# A minibinder on the surface of BolA

The binder covers a patch of the BolA protein from Cyanophyceae where a helix runs into a loop and then a strand. Leucine, histidine, arginine and tyrosine line the helix, and a methionine sits in the loop.

Target sequence: MLTPDYLRQHLMEKLQALHVQVEDESHLHIGHGGGTGGHYRVQVVSPLFVGKTTLQRHRLVYAALAEHMGRSIHALALQTYSPEEVSAQGIPEEIS

Starting minibinder, 79 residues: SVLEDVKFLRLAAKSGDIGLMKQVLIELRKDAKAEFGKMTKSQKKEMRSLLIRVAESFKKKDYGLAEKSMERIEEIFNQ

Predicted starting complex, target first:
């Protein structure tokens, strides 16, 4: 079973992340299919994101989660940051 | 690369993120066009048709045709 803790640990490893936060937001999306699958909000801070556009960063996250997309994960809201972005201003909010 | 773009487009489609799908489609067209110098005239004609078909299929929510079209793009690039 997919859990926020599993997702966090998986993304930490796959993206060599300094920080990952995962929230299960499935209760906010009534009417979507997949009662066992979830809607997740994910924040990732990773050195792999340095020099990359938002699209390129999202590609890396989606690739790391590919086996779960459309099965255990029905919606994914992403906030992706480089370490410099976090240390300079805190974690800025990005619209997914 | 074209193959990576197709994989990403499938994932974006599974998430239902229309905005992301549009961005990935733009990237796919750019990467495919960058490869035209390596294609025969026939391959370029087919690739242009496939790129149009993928975009149109997603717009019409014809996911079966979208998948067939993406598979054909992958076949062209899996030499």
């Amino acid at each position: 079973m997919l859990t926020p803790d599993y997702l966090r640990q998986h993304l930490m490893e796959k993206l060599q992340a300094l920080h990952v936060q995962v929230e299960d937001e499935s209760h906010l999306h009534i009417g979507h299919g997949g009662g066992t699958g979830g809607h997740y909000r994910v924040q990732v801070v990773s050195p792999l994101f340095v020099g990359k556009t938002t699209l390129q960063r999202h590609r890396l996250v989606y690739a790391a989660l590919a086996e779960h997309m459309g099965r255990s994960i029905h919606a994914l809201a992403l906030q992706t940051y480089s370490p410099e972005e976090v240390s300079a201003q805190g974690i800025p909010e990005e619209i997914s | 690369s074209v193959l990576e773009d197709v994989k990403f487009l499938r994932l974006a489609a599974k998430s239902g993120d229309i905005g992301l799908m549009k961005q990935v489609l733009i990237e796919l067209r750019k990467d495919a066009k960058a490869e035209f110098g390596k294609m025969t005239k026939s391959q370029k004609k087919e690739m242009r048709s496939l790129l149009i078909r993928v975009a149109e299929s997603f717009k019409k929510k014809d996911y079966g045709l979208a998948e067939k079209s993406m598979e054909r793009i992958e076949e062209i690039f899996n030499q």

All structures and effects on binding here come from a model's predictions, not from measurement. Each variant is compared with the parent, the best design so far, and every change is in the binder.

## The target helix and its neighbouring loop

Problem: What does V24->Y, in the binder's second helix, do?

Solution: The modelled interface deteriorates. Valine only grazes target L55, and with tyrosine the binder cannot be placed reliably. The ring may need more room than this site offers.

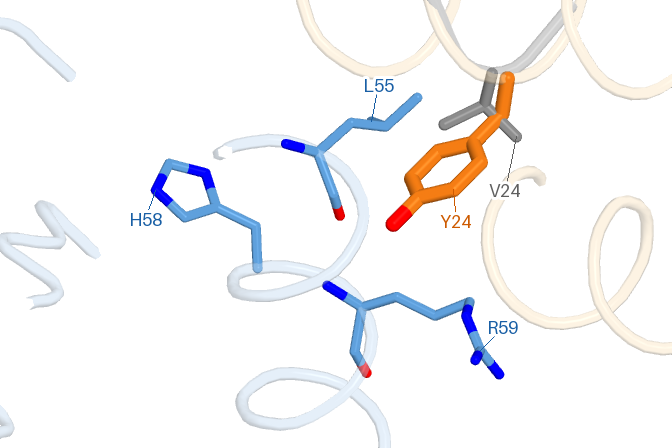
V24->Y laid onto the parent's pose near target L55, H58 and R59, with the old side chain gray, the new one orange and target residues blue. The close-ups each come from a single predicted structure, whose polar contacts are dashed; the text goes by what most predictions agree on, which may be fewer bonds.

Problem: What about F8->T in the first helix, with V24->W and E27->L in the second?

Solution: This variant ranks lower and has no dependable pose. In the parent, binder F8 lies against target L55, H58, R59 and Y62, while V24 and E27 meet target L55. Threonine probably cannot cover that surface, though any of the changes could be responsible.

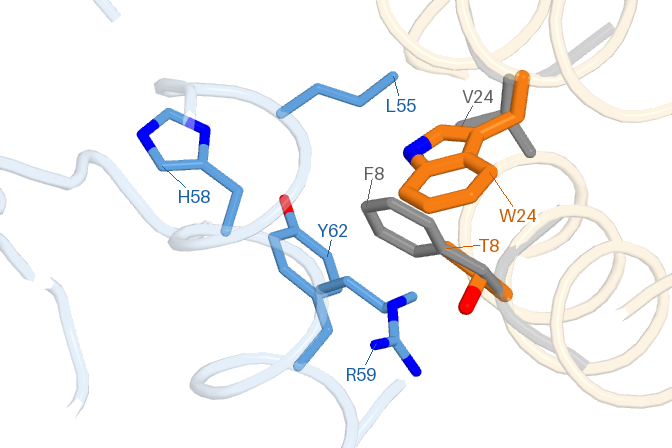
F8->T and V24->W overlaid on the parent's pose, with target L55, H58, R59 and Y62.

Problem: Does lengthening an acid in the binder's loop, D17->E, matter?

Solution: The ranking is essentially unchanged. Aspartate brushes target Y62. Glutamate also reaches target A75 and L76, but apparently too lightly to count, and the parent stays.

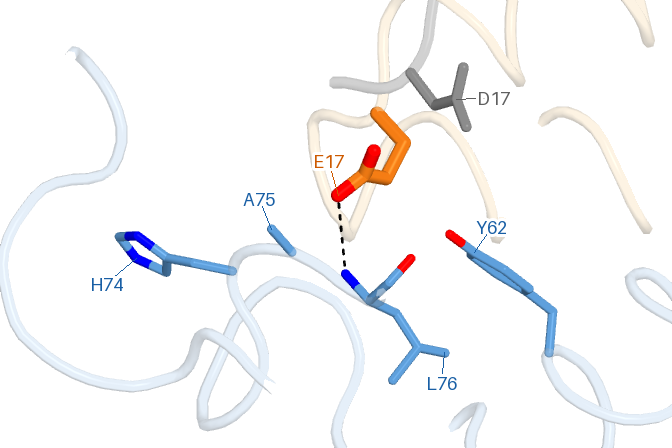
D17->E beside target Y62, H74, A75 and L76.

Problem: How does V24->L, which adds a single carbon, fare?

Solution: It gives a predicted loss. Valine's faint contact with target L55 gives way to an uncertain placement. Leucine and tyrosine both lose ground here, which suggests that space is limited.

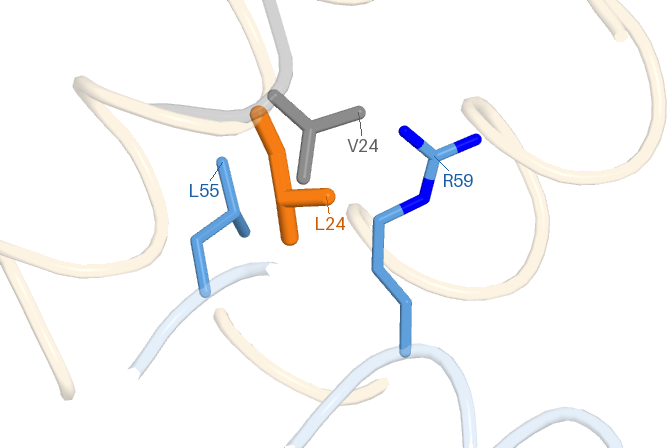
V24->L near target L55 and R59.

Problem: What happens when F8->M trades a ring for a flexible chain?

Solution: The variant ranks lower. Phenylalanine spans target L55, H58, R59 and Y62, whereas methionine leaves the pose unsettled. Both are hydrophobic, so the flat, rigid ring seems to be what suits this patch.

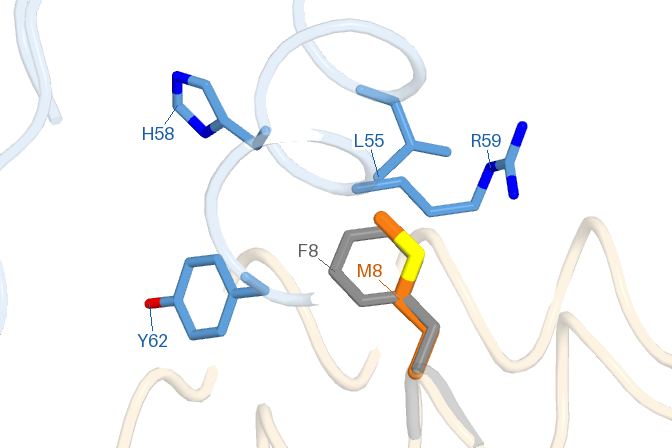
F8->M on the parent's pose, among target L55, H58, R59 and Y62.

Problem: And K14->H, at the end of the first helix?

Solution: The modelled interface deteriorates, with no trustworthy placement. Lysine rests against M69 and G70 in the target's loop, and the shorter, stiffer histidine may be unable to copy that fit.

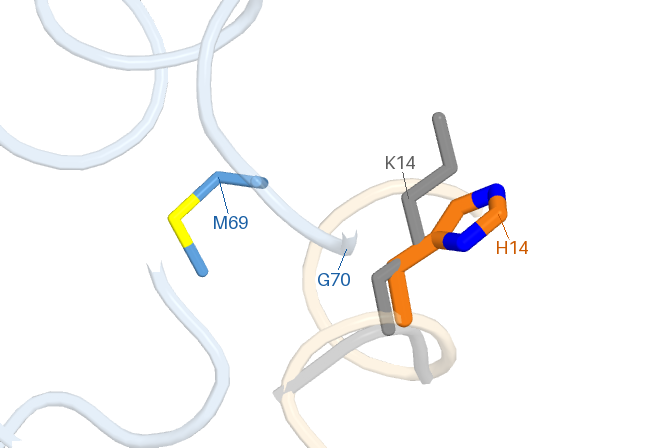
K14->H on the parent's pose, beside target M69 and G70.

Problem: What follows from combining A12->V in the first helix, D17->K in the loop and E74->K in the fourth helix?

Solution: A predicted loss follows, and the pose becomes uncertain. In the parent, binder A12 and D17 skim target Y62, while binder E74 has no lasting contact. Added bulk or reversed charge could be the cause. The starting design remains the parent.

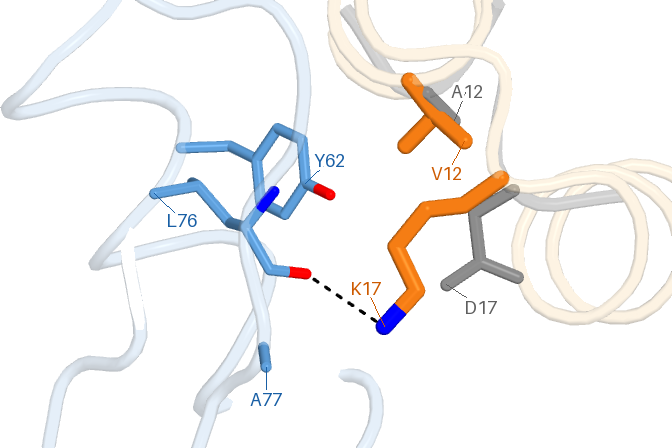
D17->K and A12->V near target Y62, L76 and A77.

## The binder's first helix and loop

Problem: What does G16->P do in the binder's loop?

Solution: The modelled interface improves, and this variant becomes the parent. Neither residue holds a contact with the target, and binder S15 actually loses its hydrogen bond and packing with target Y62. The contacts do not explain the gain, though proline may stiffen the loop in a useful shape.

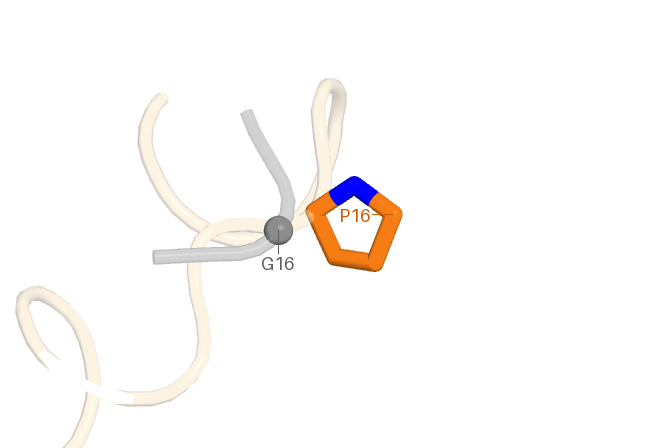
G16->P, with no target residue close enough to draw.

Problem: What comes of removing a charge from the first helix with D5->N?

Solution: It brings a predicted gain and is carried forward along with P16. Both side chains touch target R59 only lightly, so the reason is unclear. Charge pairing alone would favor aspartate beside arginine, yet the neutral amide ranks higher.

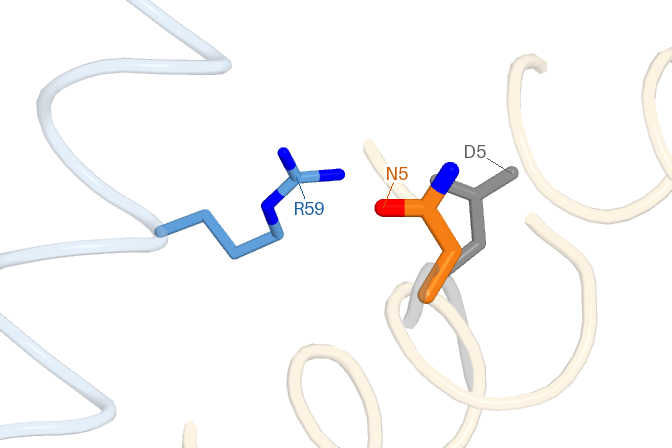
D5->N beside target R59.

Problem: How do L11->S in the first helix, D17->N in the loop and E27->H in the second helix fare together?

Solution: The predicted loss is large, and no reliable pose remains. Binder L11 normally nestles among target Y62, A66 and M69, which a small polar serine would probably leave uncovered. The changes at 17, near target Y62, and 27, against target L55, may also contribute.

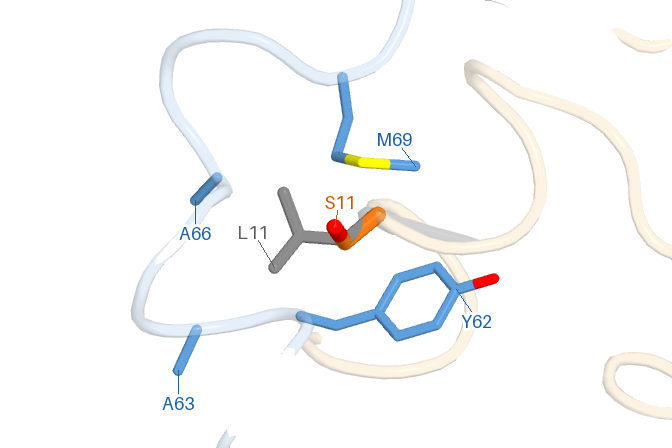
L11->S among target Y62, A63, A66 and M69.

Problem: What is the effect of N5->Q and A13->N in the first helix, plus K68->S in the fourth?

Solution: The variant ranks lower. Position 5 loses its light touch on target R59, while 13 and 68 stay out of contact. Binder S15 gains hydrogen bonds to the backbone of target G70 and I73, so new hydrogen bonds do not guarantee a predicted gain.

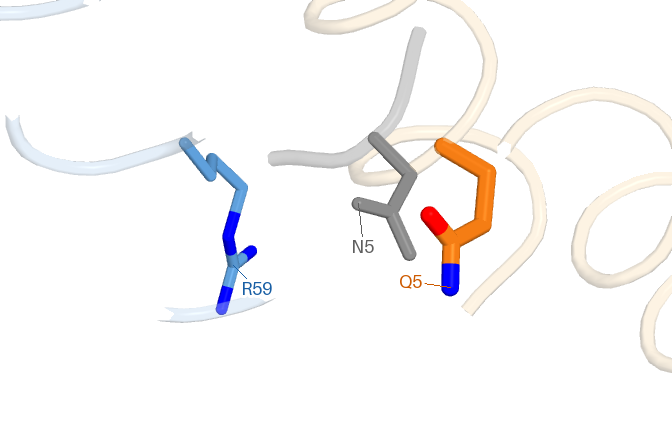
N5->Q near target R59.

## From the target strand across to L55

Problem: Does removing a hydroxyl from the binder's loop, S15->A, make a difference?

Solution: The modelled interface holds about level, and the change is not kept. Serine grazes target M69 and H74, while alanine settles against H74. That closer fit seems to add little by itself.

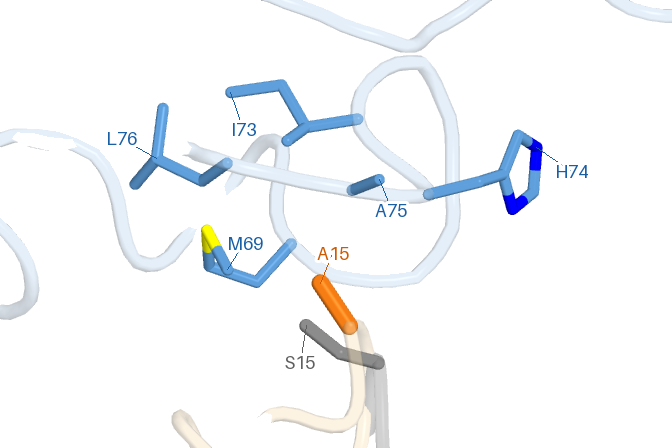
S15->A with target M69, I73, H74, A75 and L76.

Problem: What does D17->K do alone?

Solution: It ranks far lower. The parent's aspartate only brushes target Y62, yet with lysine the binder finds no dependable position. So slight a contact does not explain so large a loss.

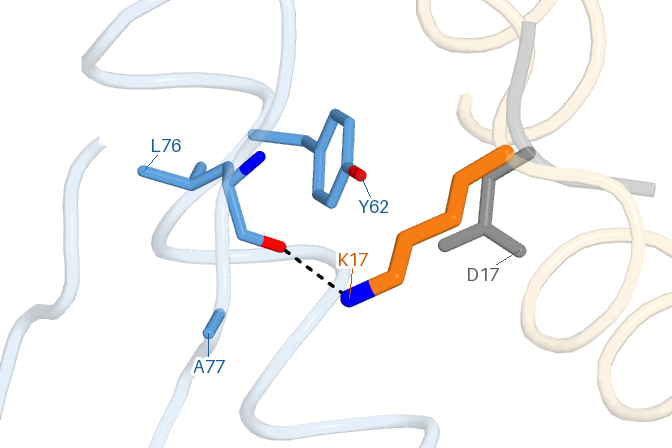
D17->K near target Y62, L76 and A77.

Problem: What if Q23->I makes the second helix more hydrophobic?

Solution: The result is a predicted loss. Both residues lean on target L55, so the contacts offer no clear reason. Isoleucine branches close to the backbone and may fit less comfortably than flexible glutamine.

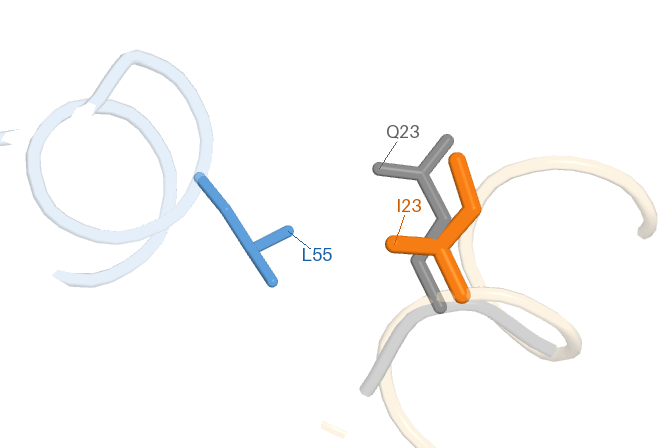
Q23->I beside target L55.

Problem: What happens when S15->A and D17->K come together with D31->E in the second helix?

Solution: The modelled interface improves, and all three changes enter the parent. Position 15 goes from grazing target M69 and H74 to resting on H74 and A75. Position 17 trades its brush with target Y62 for a hydrogen bond to the backbone of target L76, while position 31 stays out of contact.

On the same parent, S15->A alone is neutral and D17->K alone is a large predicted loss. Perhaps alanine seats the loop so that lysine's amino group can reach a carbonyl on the strand, although a role for D31->E cannot be excluded.

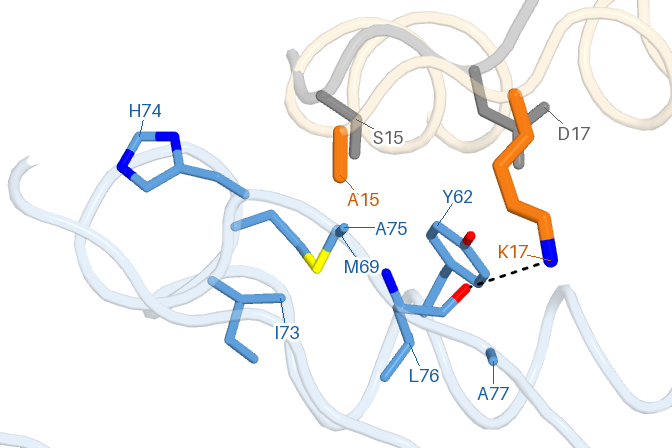
S15->A and D17->K with target Y62, M69 and I73 through A77.

## The helices behind the contact face

Problem: What does M21->P do in the second helix?

Solution: The modelled interface deteriorates sharply, and the pose becomes unreliable. Methionine has no lasting target contact to lose. Proline lacks the backbone hydrogen that a helix uses for bonding, so it may distort the segment carrying binder L20 and Q23.

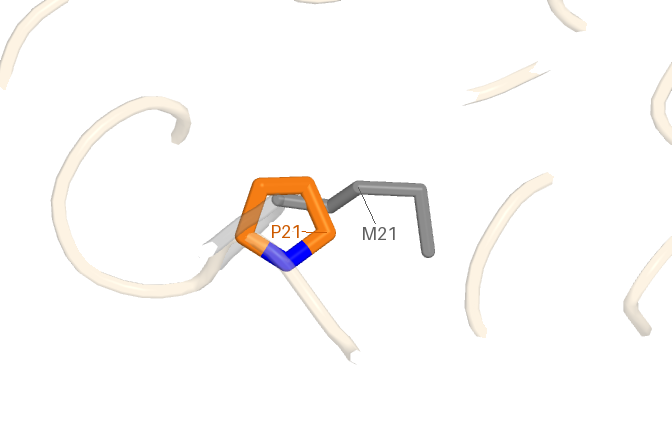
M21->P on the parent's pose, with no target residue close enough to draw.

Problem: How does M21->P fare alongside G19->E in the same helix and L65->F in the fourth?

Solution: This variant ranks far lower and cannot be placed with certainty. None of the original residues steadily touches the target. The proline is a likely cause, but the other changes are not tested separately.

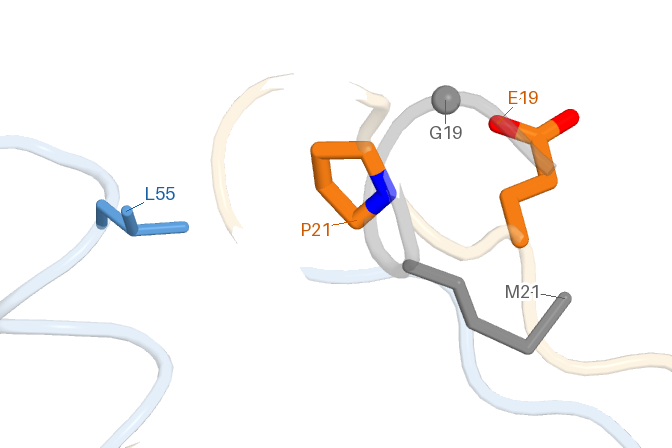
G19->E and M21->P overlaid on the parent's pose, with target L55.

Problem: And M21->P with R29->L and E35->D, all in the second helix?

Solution: The predicted loss is large. These positions hold no target contact before or after, but binder L20 comes away from target Y62 while binder E27 settles against target L55. That pattern would fit a shifted helix.

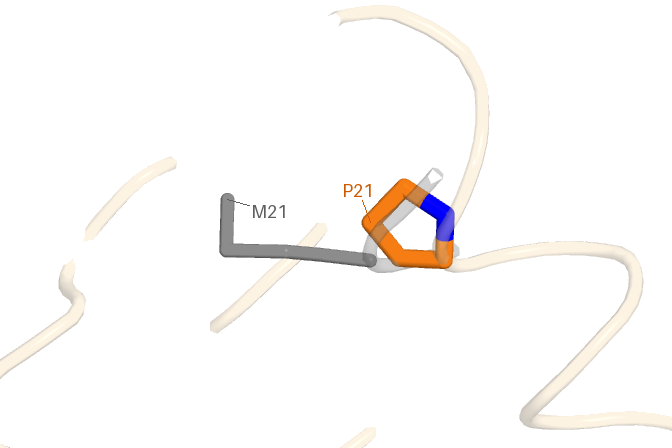
M21->P, with no target residue within drawing range.

Problem: What does L3->E do near the start of the first helix?

Solution: It ranks far lower, and the parent stays. Neither residue engages the target steadily, so contacts give no explanation. Leucine may help hold the binder's helices together in a way that charged glutamate cannot.

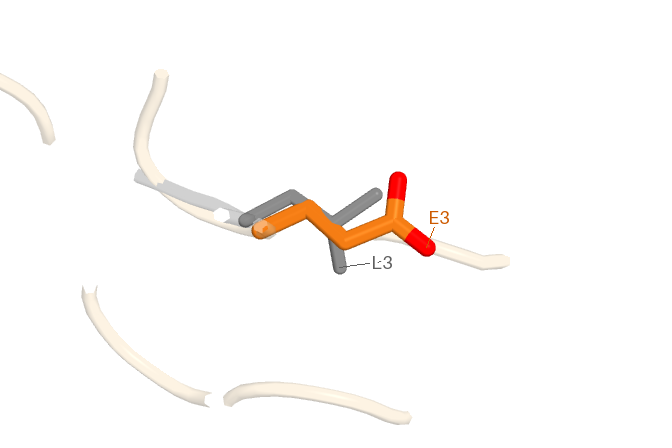
L3->E, with no target residue near enough to show.

## The whole interface

The best design carries D5->N, S15->A, G16->P, D17->K and D31->E. It ranks far higher than the start, and its interface is predicted with confidence.

Final sequence: SVLENVKFLRLAAKAPKIGLMKQVLIELRKEAKAEFGKMTKSQKKEMRSLLIRVAESFKKKDYGLAEKSMERIEEIFNQ

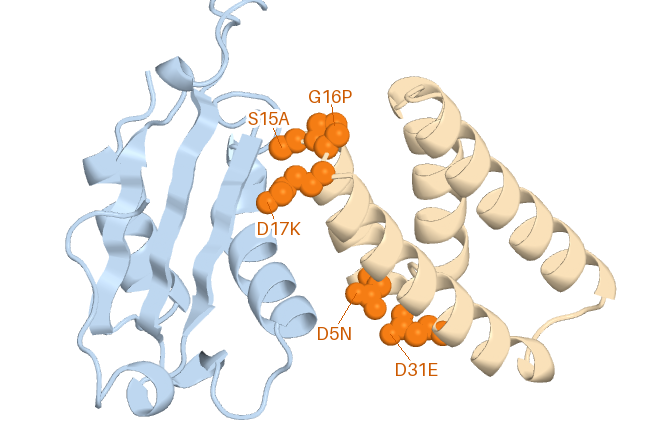
The final complex, with the target pale blue, the binder pale orange and side chains that differ from the start as orange spheres.

The predictions favor a hydrophobic centre on the binder's first helix: an aromatic ring at 8 across target L55, H58, R59 and Y62, and leucine at 11 against target Y62, A66 and M69. From the second helix, L20 also covers target Y62, and glutamine suits position 23 better than isoleucine beside target L55. Target R59 takes polar partners, with a salt bridge from binder E4 and, in the final model, a hydrogen bond from binder N5.

Toward the target's loop and strand, they favor the long chain of binder K14 against target M69 and G70. Next come a small A15 against target H74 and A75, a rigid P16, and K17 bonding to the backbone of target L76. That last lysine is favored only in the company of binder A15 and E31.

The predictions argue against enlarging binder V24, giving up the ring at 8 or putting histidine at 14. Away from the contact face, they strongly disfavor proline at 21 and glutamate at 3, probably because the interface depends on the helices that support it.